Editing a Nanobody Against a Terrabacteria Acetyltransferase

The target is an acetyltransferase from the Terrabacteria group, and the sequence shown may be one domain of it. The binder is a nanobody, a single antibody domain of 121 residues that meets its target mainly through three loops, CDR1, CDR2 and CDR3. Both chains are numbered sequentially from their first residue. The structures and the outcomes alike are a prediction model's view of the interface; none is a laboratory result.

Target sequence: MSPQIVTTLEGLTPAQLGGFFEGWPTPPSPETLHRMLCGSYRIALAMENEQVVGFAQAISDGVLTAFIPSLEVRPEWRGQGLGSRLMDTLLDQLAHLYAVDLCCDDNLIPFYERLGMQRGNAMVRRNYARQSGAR

Starting design: QVQLVESGGRLVQTGGSLRLSCAASGDTLSIYAMGWFRQAPGKEREFVAAIDIRTGYTYYADSVAGRFTISRDNAKNTVALQMNSLKPEDTAIYYCAAPVSLYFGSPKYYWGQGTQVTVSS

The two are predicted to dock like this:
Amino acid sequence: MSPQIVTTLEGLTPAQLGGFFEGWPTPPSPETLHRMLCGSYRIALAMENEQVVGFAQAISDGVLTAFIPSLEVRPEWRGQGLGSRLMDTLLDQLAHLYAVDLCCDDNLIPFYERLGMQRGNAMVRRNYARQSGAR
Amino acid sequence: QVQLVESGGRLVQTGGSLRLSCAASGDTLSIYAMGWFRQAPGKEREFVAAIDIRTGYTYYADSVAGRFTISRDNAKNTVALQMNSLKPEDTAIYYCAAPVSLYFGSPKYYWGQGTQVTVSS
């Protein structure tokens, strides 16, 4: 059975947002993730048994550009095309914008190229003391 | 693959100083930053300090700012943590860590095996 993808936060609680940020030394809590999603311009959520098993978010001015900071799939759901479905749903919601950008690791470049994105250069800054997003 | 090896942990008295070292080996050209986390018994692992390998820019947890200094020696692929004005609250296993990549959403880290620091009254 395939998870259903929705684009609304209606009725969503932090209790439905566990299991993300595998491997992060100081990960965001489900409450923090809920705040991140509420602050997003557009979202895509993969739902299974009333739990979010994957998500993608975009932040934007609503006029010209969007940035996609997160695409997350729970480990047990990886490798089944869910990331592509989440991105397709998210990108469809951004079709009115001139620019949609993200950053990714080298090993994910082929994945995003299959979605019609091109590699470019990025400048990154990480405040390692603020990884959890608390406060 | 990258391997991280810490050294220098020991017993010290309150108010004392200690210097930890971490040596990186293997595919070290892929290392973007290095830093330290610590874990006290019964507590969650917490961030201590980090340094960007290319720029030298440093970051500190509020609890150690002004007392701890992180530094790098890129020629030796090492970072050091100078710990001054030590308090019993600094007692923990200190882990050297480095991000595997700059992946925006879900970073994995290389971890050392840890070195014990004990601060006695």

In its modelled pose, the starting nanobody sits on a surface built mostly from target loops. One part is the strand of residues from Ala122 to Gln131, another is the stretch around Trp24 and Pro25, and a third is the group Cys103, Cys104, Asp105 and Asp106. Binder residues Ala33 (CDR1), Ala50 (CDR2) and Phe47 (framework) rest on target Tyr128. Tyr57 and Tyr59 in CDR2 reach target Arg125 and Arg126 through hydrogen bonds. CDR3 spans the rest: Ser101 bonds to Asp105, Leu102 lies against Val124, Tyr103 against Cys104, Phe104 against Pro69 and Pro107 against Trp24. Tyr109, with framework residues Phe37 and Trp111, covers Pro25. This design is the first current lead.

1. The first mutant carries two CDR3 edits, L102T and S106M. In the current lead, Leu102 packs against target Val124 and its backbone hydrogen-bonds to Arg126, while Ser106 only grazes Trp24. Predicted outcome of L102T with S106M: the pair strongly destabilizes the complex with the target. The model settles on no reliable pose, so no new contacts can be read. Threonine is smaller and more polar than leucine, which may weaken the contact with Val124, but the two edits cannot be separated. The current lead stays as it was.

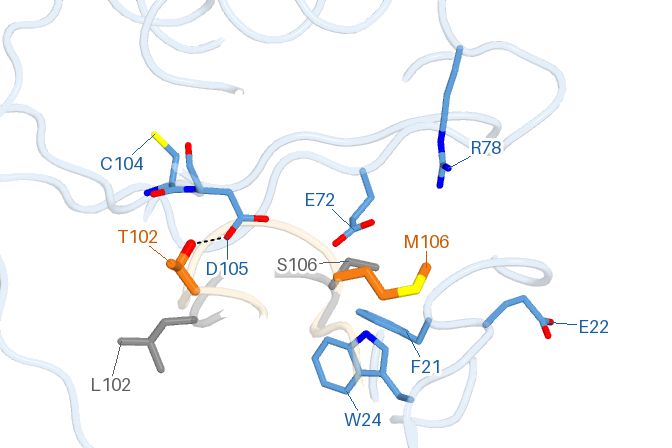
Close-up of L102T and S106M near target residues Trp24, Cys104 and Asp105, with the old side chains in gray, the new ones in orange and the target's residues in blue. The close-ups each come from a single predicted structure, whose polar contacts are dashed; the text counts only contacts that most of the models share.

2. This mutant combines three CDR3 edits: P99D, Y103F and F104P. Pro99 has only a marginal contact with target Tyr128, Tyr103 packs on Cys104, and Phe104 packs on Pro69. The P99D, Y103F, F104P combination is predicted to boost affinity for the target. Asp99 now forms a salt bridge with Arg126 and a hydrogen bond to Tyr128, Phe103 covers both Cys103 and Cys104, and Pro104 moves onto Arg126. Ser101 exchanges its bond to Asp105 for a backbone hydrogen bond to Arg126, and Leu102 leaves Val124. A negative charge placed beside a positive arginine probably helps, though the gain belongs to the three edits together. All three are carried forward in the new current lead.

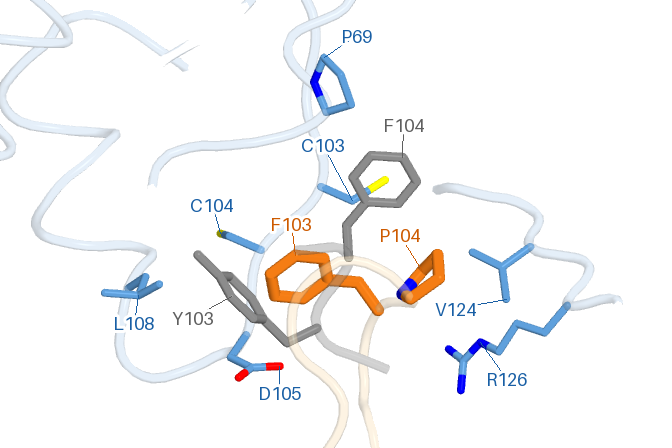
Close-up of Y103F and F104P beside target residues Pro69, Cys103, Cys104 and Arg126.

3. The single edit Y109Q falls near the end of CDR3. In the current lead, Tyr109 packs on target Pro25 and hydrogen-bonds to Gln131. The Y109Q variant shows much poorer predicted binding. No dependable pose emerges, so the fate of those two contacts is unknown. Glutamine can still hydrogen-bond, but it lacks an aromatic ring to lay against proline, and that is a likely reason for the loss. Tyr109 is kept.

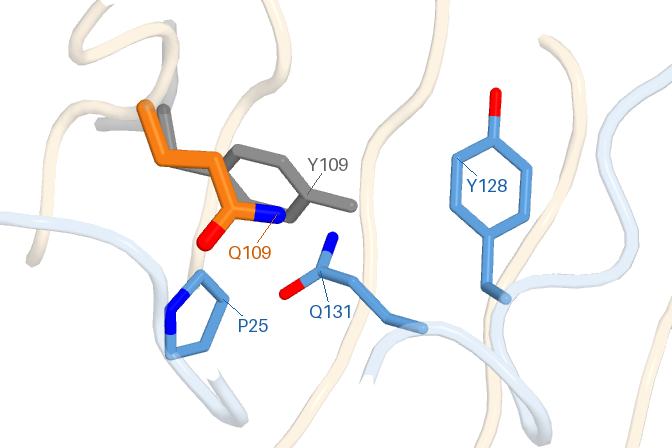
Close-up of Y109Q near target residues Pro25, Tyr128 and Gln131.

4. Three edits arrive together: Y57N in CDR2, with G105F and Y109M in CDR3. Tyr57 packs on and hydrogen-bonds to target Arg125, Gly105 lightly brushes Trp24 and Glu72, and Tyr109 holds Pro25 and Gln131. Relative to the current lead, Y57N, G105F and Y109M are predicted to make the binder a poorer binder of the target. Phe105 gains a broad set of neighbors, packing on Phe21, Trp24, Met36, Pro69, Ser70 and Glu72, with a backbone hydrogen bond to Trp24. Elsewhere, Asn57 scarcely meets Arg125, Met109 keeps Pro25 but not the bond to Gln131, and Arg45 loses its hydrogen bond to the backbone of Pro25. The Asp99 salt bridge and the Ser101 backbone bond, both to Arg126, also disappear. The new hydrophobic contact seems not to repay these polar losses, but no single edit can be blamed. The current lead is unchanged.

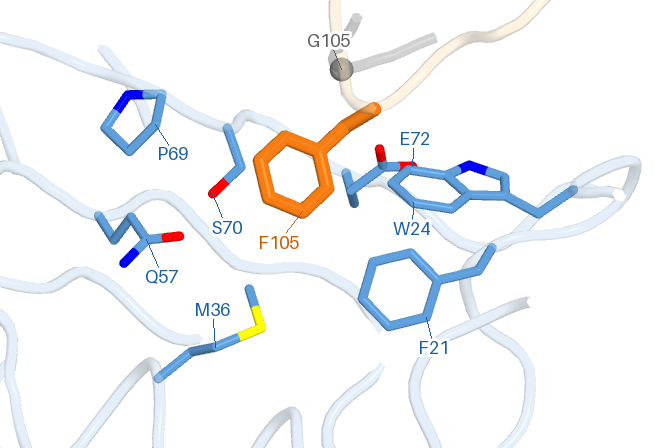
Close-up of G105F among target residues Phe21, Trp24, Met36 and Pro69.

5. The next mutant has one edit in each CDR: A33L, Y59F and L102N. Ala33 packs on target Tyr128. Tyr59 hydrogen-bonds to the backbone of Arg126 and packs on Arg126, Asn127 and Tyr128. Leu102 now lies against Asp105 and Asp106, with its backbone bonded to Arg126. Predicted outcome of A33L, Y59F and L102N: together they strongly destabilize the complex with the target. The pose is too uncertain to yield contacts. Phenylalanine lacks tyrosine's hydroxyl and so cannot make the side-chain hydrogen bond at position 59, which may contribute, but the share of each edit remains unknown. None is kept.

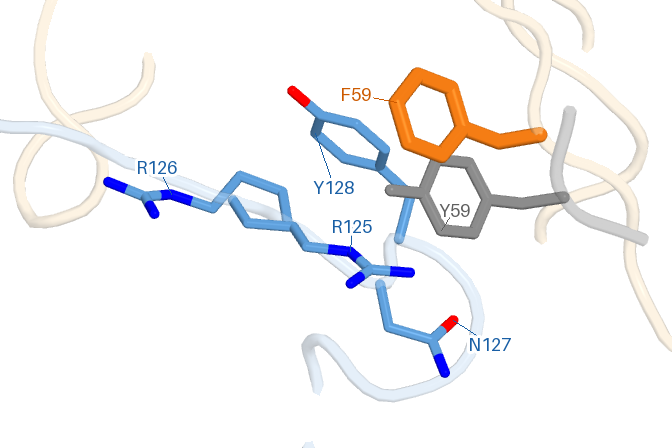
Close-up of Y59F beside target residues Arg125, Arg126, Asn127 and Tyr128.

6. A single CDR2 edit, A50W, replaces a very small side chain with the largest one. Ala50 packs on target Tyr128 near the middle of the interface. The A50W mutation is predicted to compromise affinity for the target. The model gives no trustworthy placement for Trp50. The likely reason is size: a surface that fits closely around alanine may have no room for an indole. Ala50 stays in the current lead.

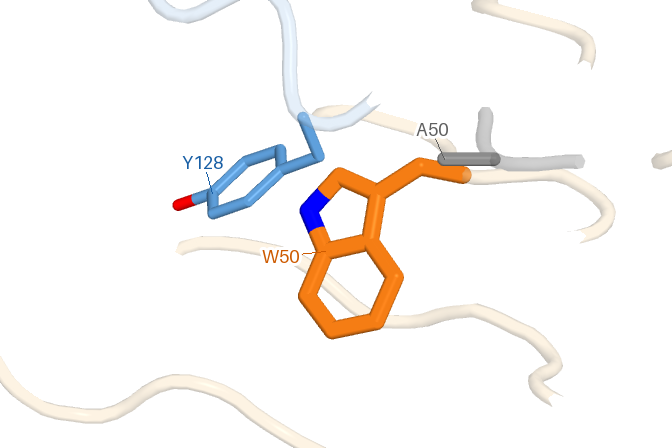
Close-up of A50W facing target residue Tyr128.

7. The single edit L102Y returns to CDR3. Leu102 packs on target Asp105 and Asp106, and its backbone hydrogen-bonds to Arg126. The L102Y variant shows essentially unchanged predicted binding. Tyr102 keeps the backbone bond to Arg126 but no longer packs on the two aspartates. That bond does not use the side chain, which may be why the exchange costs so little. With no gain to carry forward, Leu102 remains.

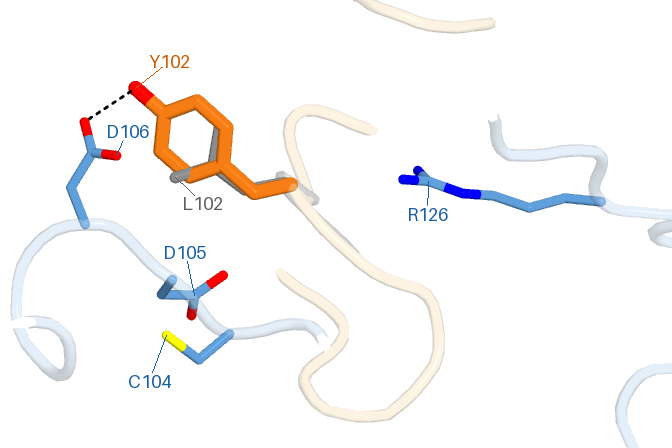
Close-up of L102Y near target residues Asp105, Asp106 and Arg126.

8. The edit G105S adds a small polar side chain in CDR3. Gly105 makes only slight contact with target Trp24 and Glu72. Relative to the current lead, G105S is predicted to make the binder a better binder of the target. Ser105 still touches its surroundings only lightly, now at Pro69, Glu72 and Cys103. Contacts this faint do not explain the improvement. Ser105 is carried forward, and this mutant becomes the current lead.

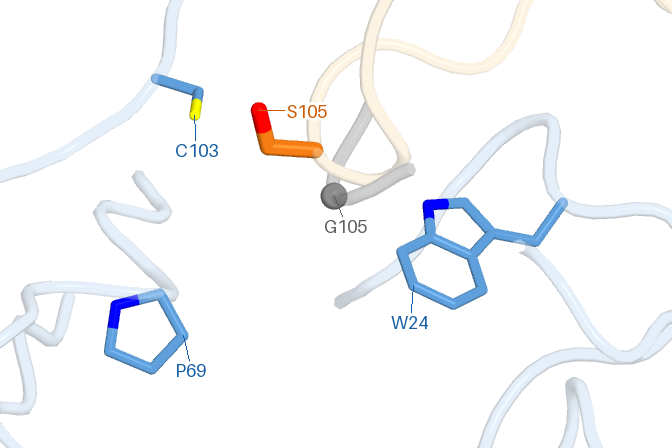
Close-up of G105S near target residues Trp24, Pro69 and Cys103.

9. Position 109 changes again, this time alone, with Y109S. Tyr109 packs on target Pro25 and hydrogen-bonds to Gln131. Predicted outcome of Y109S: it strongly destabilizes the complex with the target. No firm pose is available for comparison. Serine keeps a hydroxyl but is much smaller and has no ring, so it probably leaves Pro25 poorly covered. Tyr109 is retained.

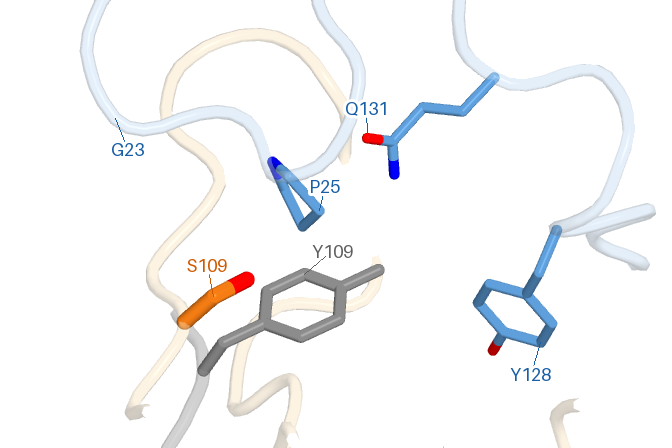
Close-up of Y109S near target residues Pro25, Tyr128 and Gln131.

10. The edit F103V shortens a hydrophobic side chain in the middle of CDR3. Phe103 packs on target Cys103, Cys104, Ala122 and Val124. The F103V mutation is predicted to severely compromise affinity for the target. Val103 still packs on the two cysteines and adds Asp105, but it gives up Ala122 and Val124. Ser101 gains a hydrogen bond to Asp105, and Leu102 packs on Val124. These additions do not appear to compensate, perhaps because valine is too small to span the patch that phenylalanine covers. Phe103 stays.

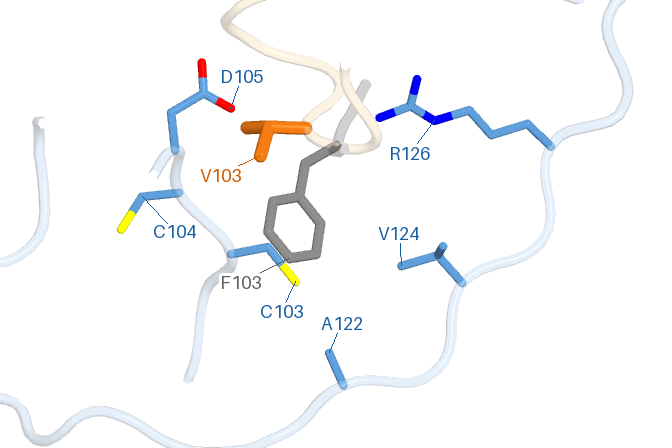
Close-up of F103V among target residues Cys103, Cys104, Ala122 and Val124.

11. The edit L102K puts a positive charge at a position already seen with other side chains. In the current lead, the only steady contact of Leu102 is its backbone hydrogen bond to target Arg126. The L102K variant shows better predicted binding. Lys102 keeps that backbone bond and adds a salt bridge with Asp106. The attraction between opposite charges is the likely source of the gain. Lys102 is carried forward in the new current lead.

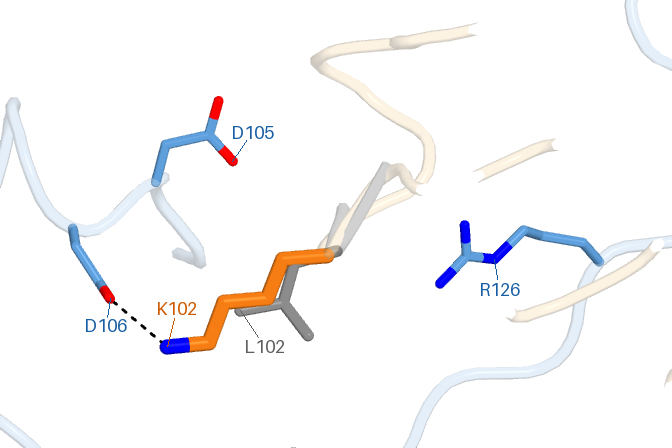
Close-up of L102K near target residues Asp105, Asp106 and Arg126.

12. In CDR1, the single edit A33Y replaces a small residue with a large aromatic one. Ala33 packs on target Tyr128. Relative to the current lead, A33Y is predicted to make the binder a poorer binder of the target. Tyr33 packs on both Arg126 and Tyr128, Arg45 packs on Pro25, and Lys102 and Phe103 gain backbone hydrogen bonds to Asp105. Against this, the neighboring Tyr32 loses its hydrogen bond to the backbone of Val124 and its packing on Arg126 and Tyr128. The bulk of Tyr33 probably crowds Tyr32 out. Ala33 is kept.

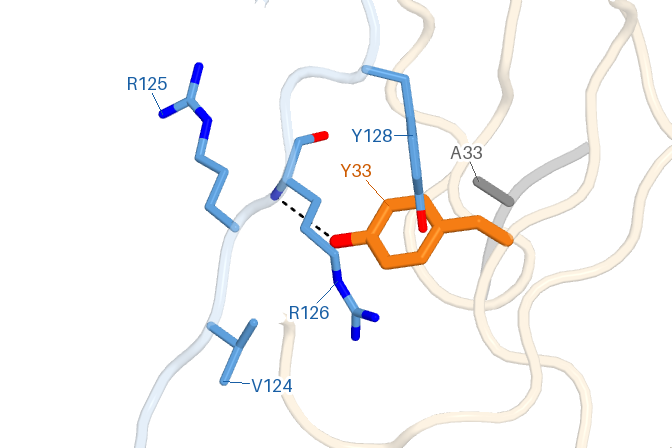
Close-up of A33Y near target residues Val124, Arg126 and Tyr128.

13. Two CDR2 edits come together, Y57S and Y59Q. Tyr57 hydrogen-bonds to target Arg125. Tyr59 hydrogen-bonds to the backbone of Arg126 and packs on Arg126, Asn127 and Tyr128. Predicted outcome of Y57S with Y59Q: the pair stabilizes the complex with the target. Ser57 has no steady contact, while Gln59 hydrogen-bonds to the backbone of both Arg126 and Tyr128 and still packs on Tyr128. Phe37 now also packs on Thr26, and Arg45 on Pro25, although Tyr32 leaves Tyr128. Glutamine's polar side chain suits exposed backbone, a plausible reason for the gain, but the pair was not separated. Both edits are carried forward, giving a new current lead.

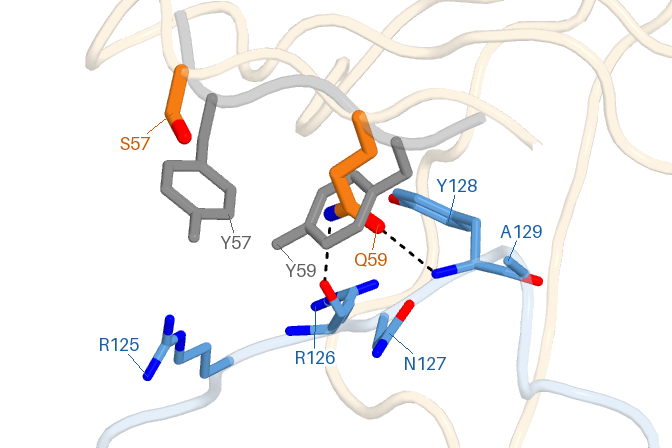
Close-up of Y57S and Y59Q near target residues Arg125, Arg126 and Tyr128.

14. This mutant joins Y32F in CDR1 to S106L and K108V in CDR3. Tyr32 packs on target Arg126, Ser106 lightly touches Asp105, and Lys108 has no steady contact. The Y32F, S106L, K108V combination is predicted to compromise affinity for the target. Phe32 still packs on Arg126, Leu106 gains packing on Cys104, and Val108 remains without a steady contact. Nothing in this list accounts for the decline, and it cannot be assigned to one edit. The current lead stands.

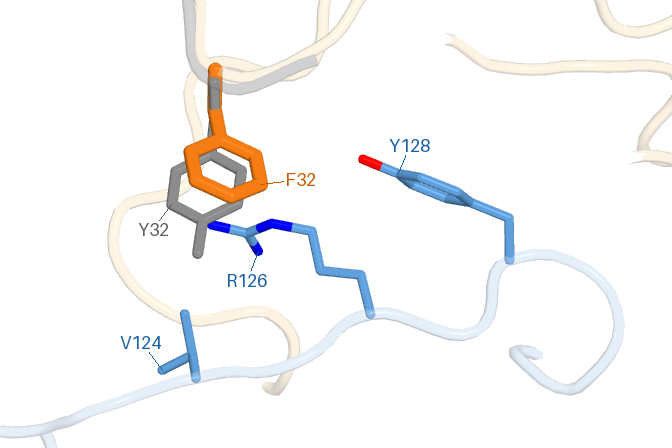
Close-up of Y32F near target residues Val124, Arg126 and Tyr128.

15. Two CDR3 edits, D99G and Y109I, fall on positions with well-defined roles. Asp99 forms a salt bridge with target Arg126 and both hydrogen-bonds to and packs on Tyr128, while Tyr109 packs on Pro25. The D99G, Y109I variant shows much poorer predicted binding. No convincing pose is found. Glycine has no charge to offer Arg126, and isoleucine has no ring to offer Pro25, so either change could plausibly contribute. Asp99 and Tyr109 both remain.

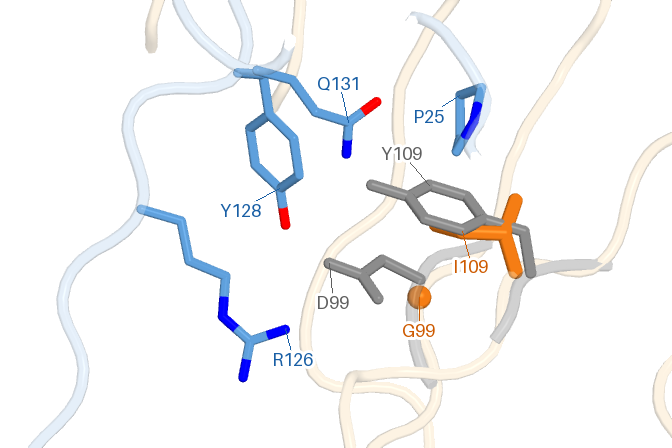
Close-up of D99G and Y109I, with the variant laid onto the earlier design's pose, near target residues Pro25, Arg126 and Tyr128.

16. The edit S106G removes a small side chain from CDR3. Ser106 has only a faint contact with target Asp105. Relative to the current lead, S106G is predicted to make the binder a far poorer binder of the target. Gly106 shows the same faint contact with Asp105, so the contacts give no explanation for so large a drop. Ser106 is kept.

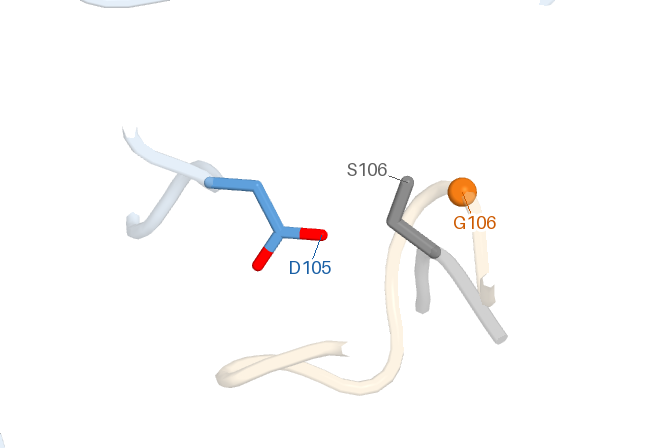
Close-up of S106G beside target residue Asp105.

The best design overall is therefore the mutant from paragraph 13. It differs from the starting nanobody by seven edits, Y57S, Y59Q, P99D, L102K, Y103F, F104P and G105S, and is predicted to bind far better than the start.

Final design: QVQLVESGGRLVQTGGSLRLSCAASGDTLSIYAMGWFRQAPGKEREFVAAIDIRTGSTQYADSVAGRFTISRDNAKNTVALQMNSLKPEDTAIYYCAADVSKFPSSPKYYWGQGTQVTVSS

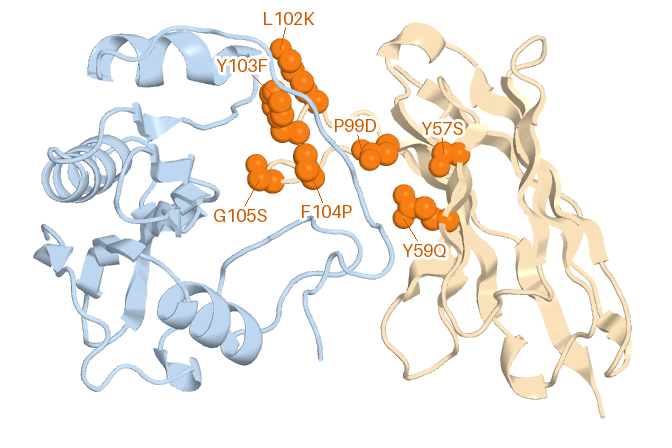
The whole final complex, with the target in pale blue, the binder in pale orange and the side chains that differ from the start as orange spheres.

What does this target want from a binder? The predictions favor charge placed opposite charge. A negative residue at binder position 99 can meet target Arg126, and a positive one at 102 can meet Asp106. The lysine was tested alone; the aspartate arrived with two other edits, so its own share is less certain. Position 102 otherwise tolerates tyrosine about as well as leucine.

They also favor aromatic rings at two places. Tyr109 covers target Pro25, and both single replacements, glutamine and serine, are predicted to be far worse; methionine and isoleucine also did poorly, though in company with other edits. Phe103 covers the patch from Cys103 to Val124, where valine falls well short.

Near target Tyr128, small is better: Ala50 and Ala33 are best left alone, since tryptophan at 50 and tyrosine at 33 each lower the predicted affinity. At position 59, a side chain able to hydrogen-bond to the target's backbone looks valuable, with glutamine favored alongside Ser57. Serine is favored at 105 and 106, for reasons the contacts do not reveal.

What to avoid is bulk in tight places, loss of the ring at 109, and new hydrophobic contact bought at the price of the polar bonds to Arg126. A longer list of contacts is not, by itself, a sign of a better predicted binder.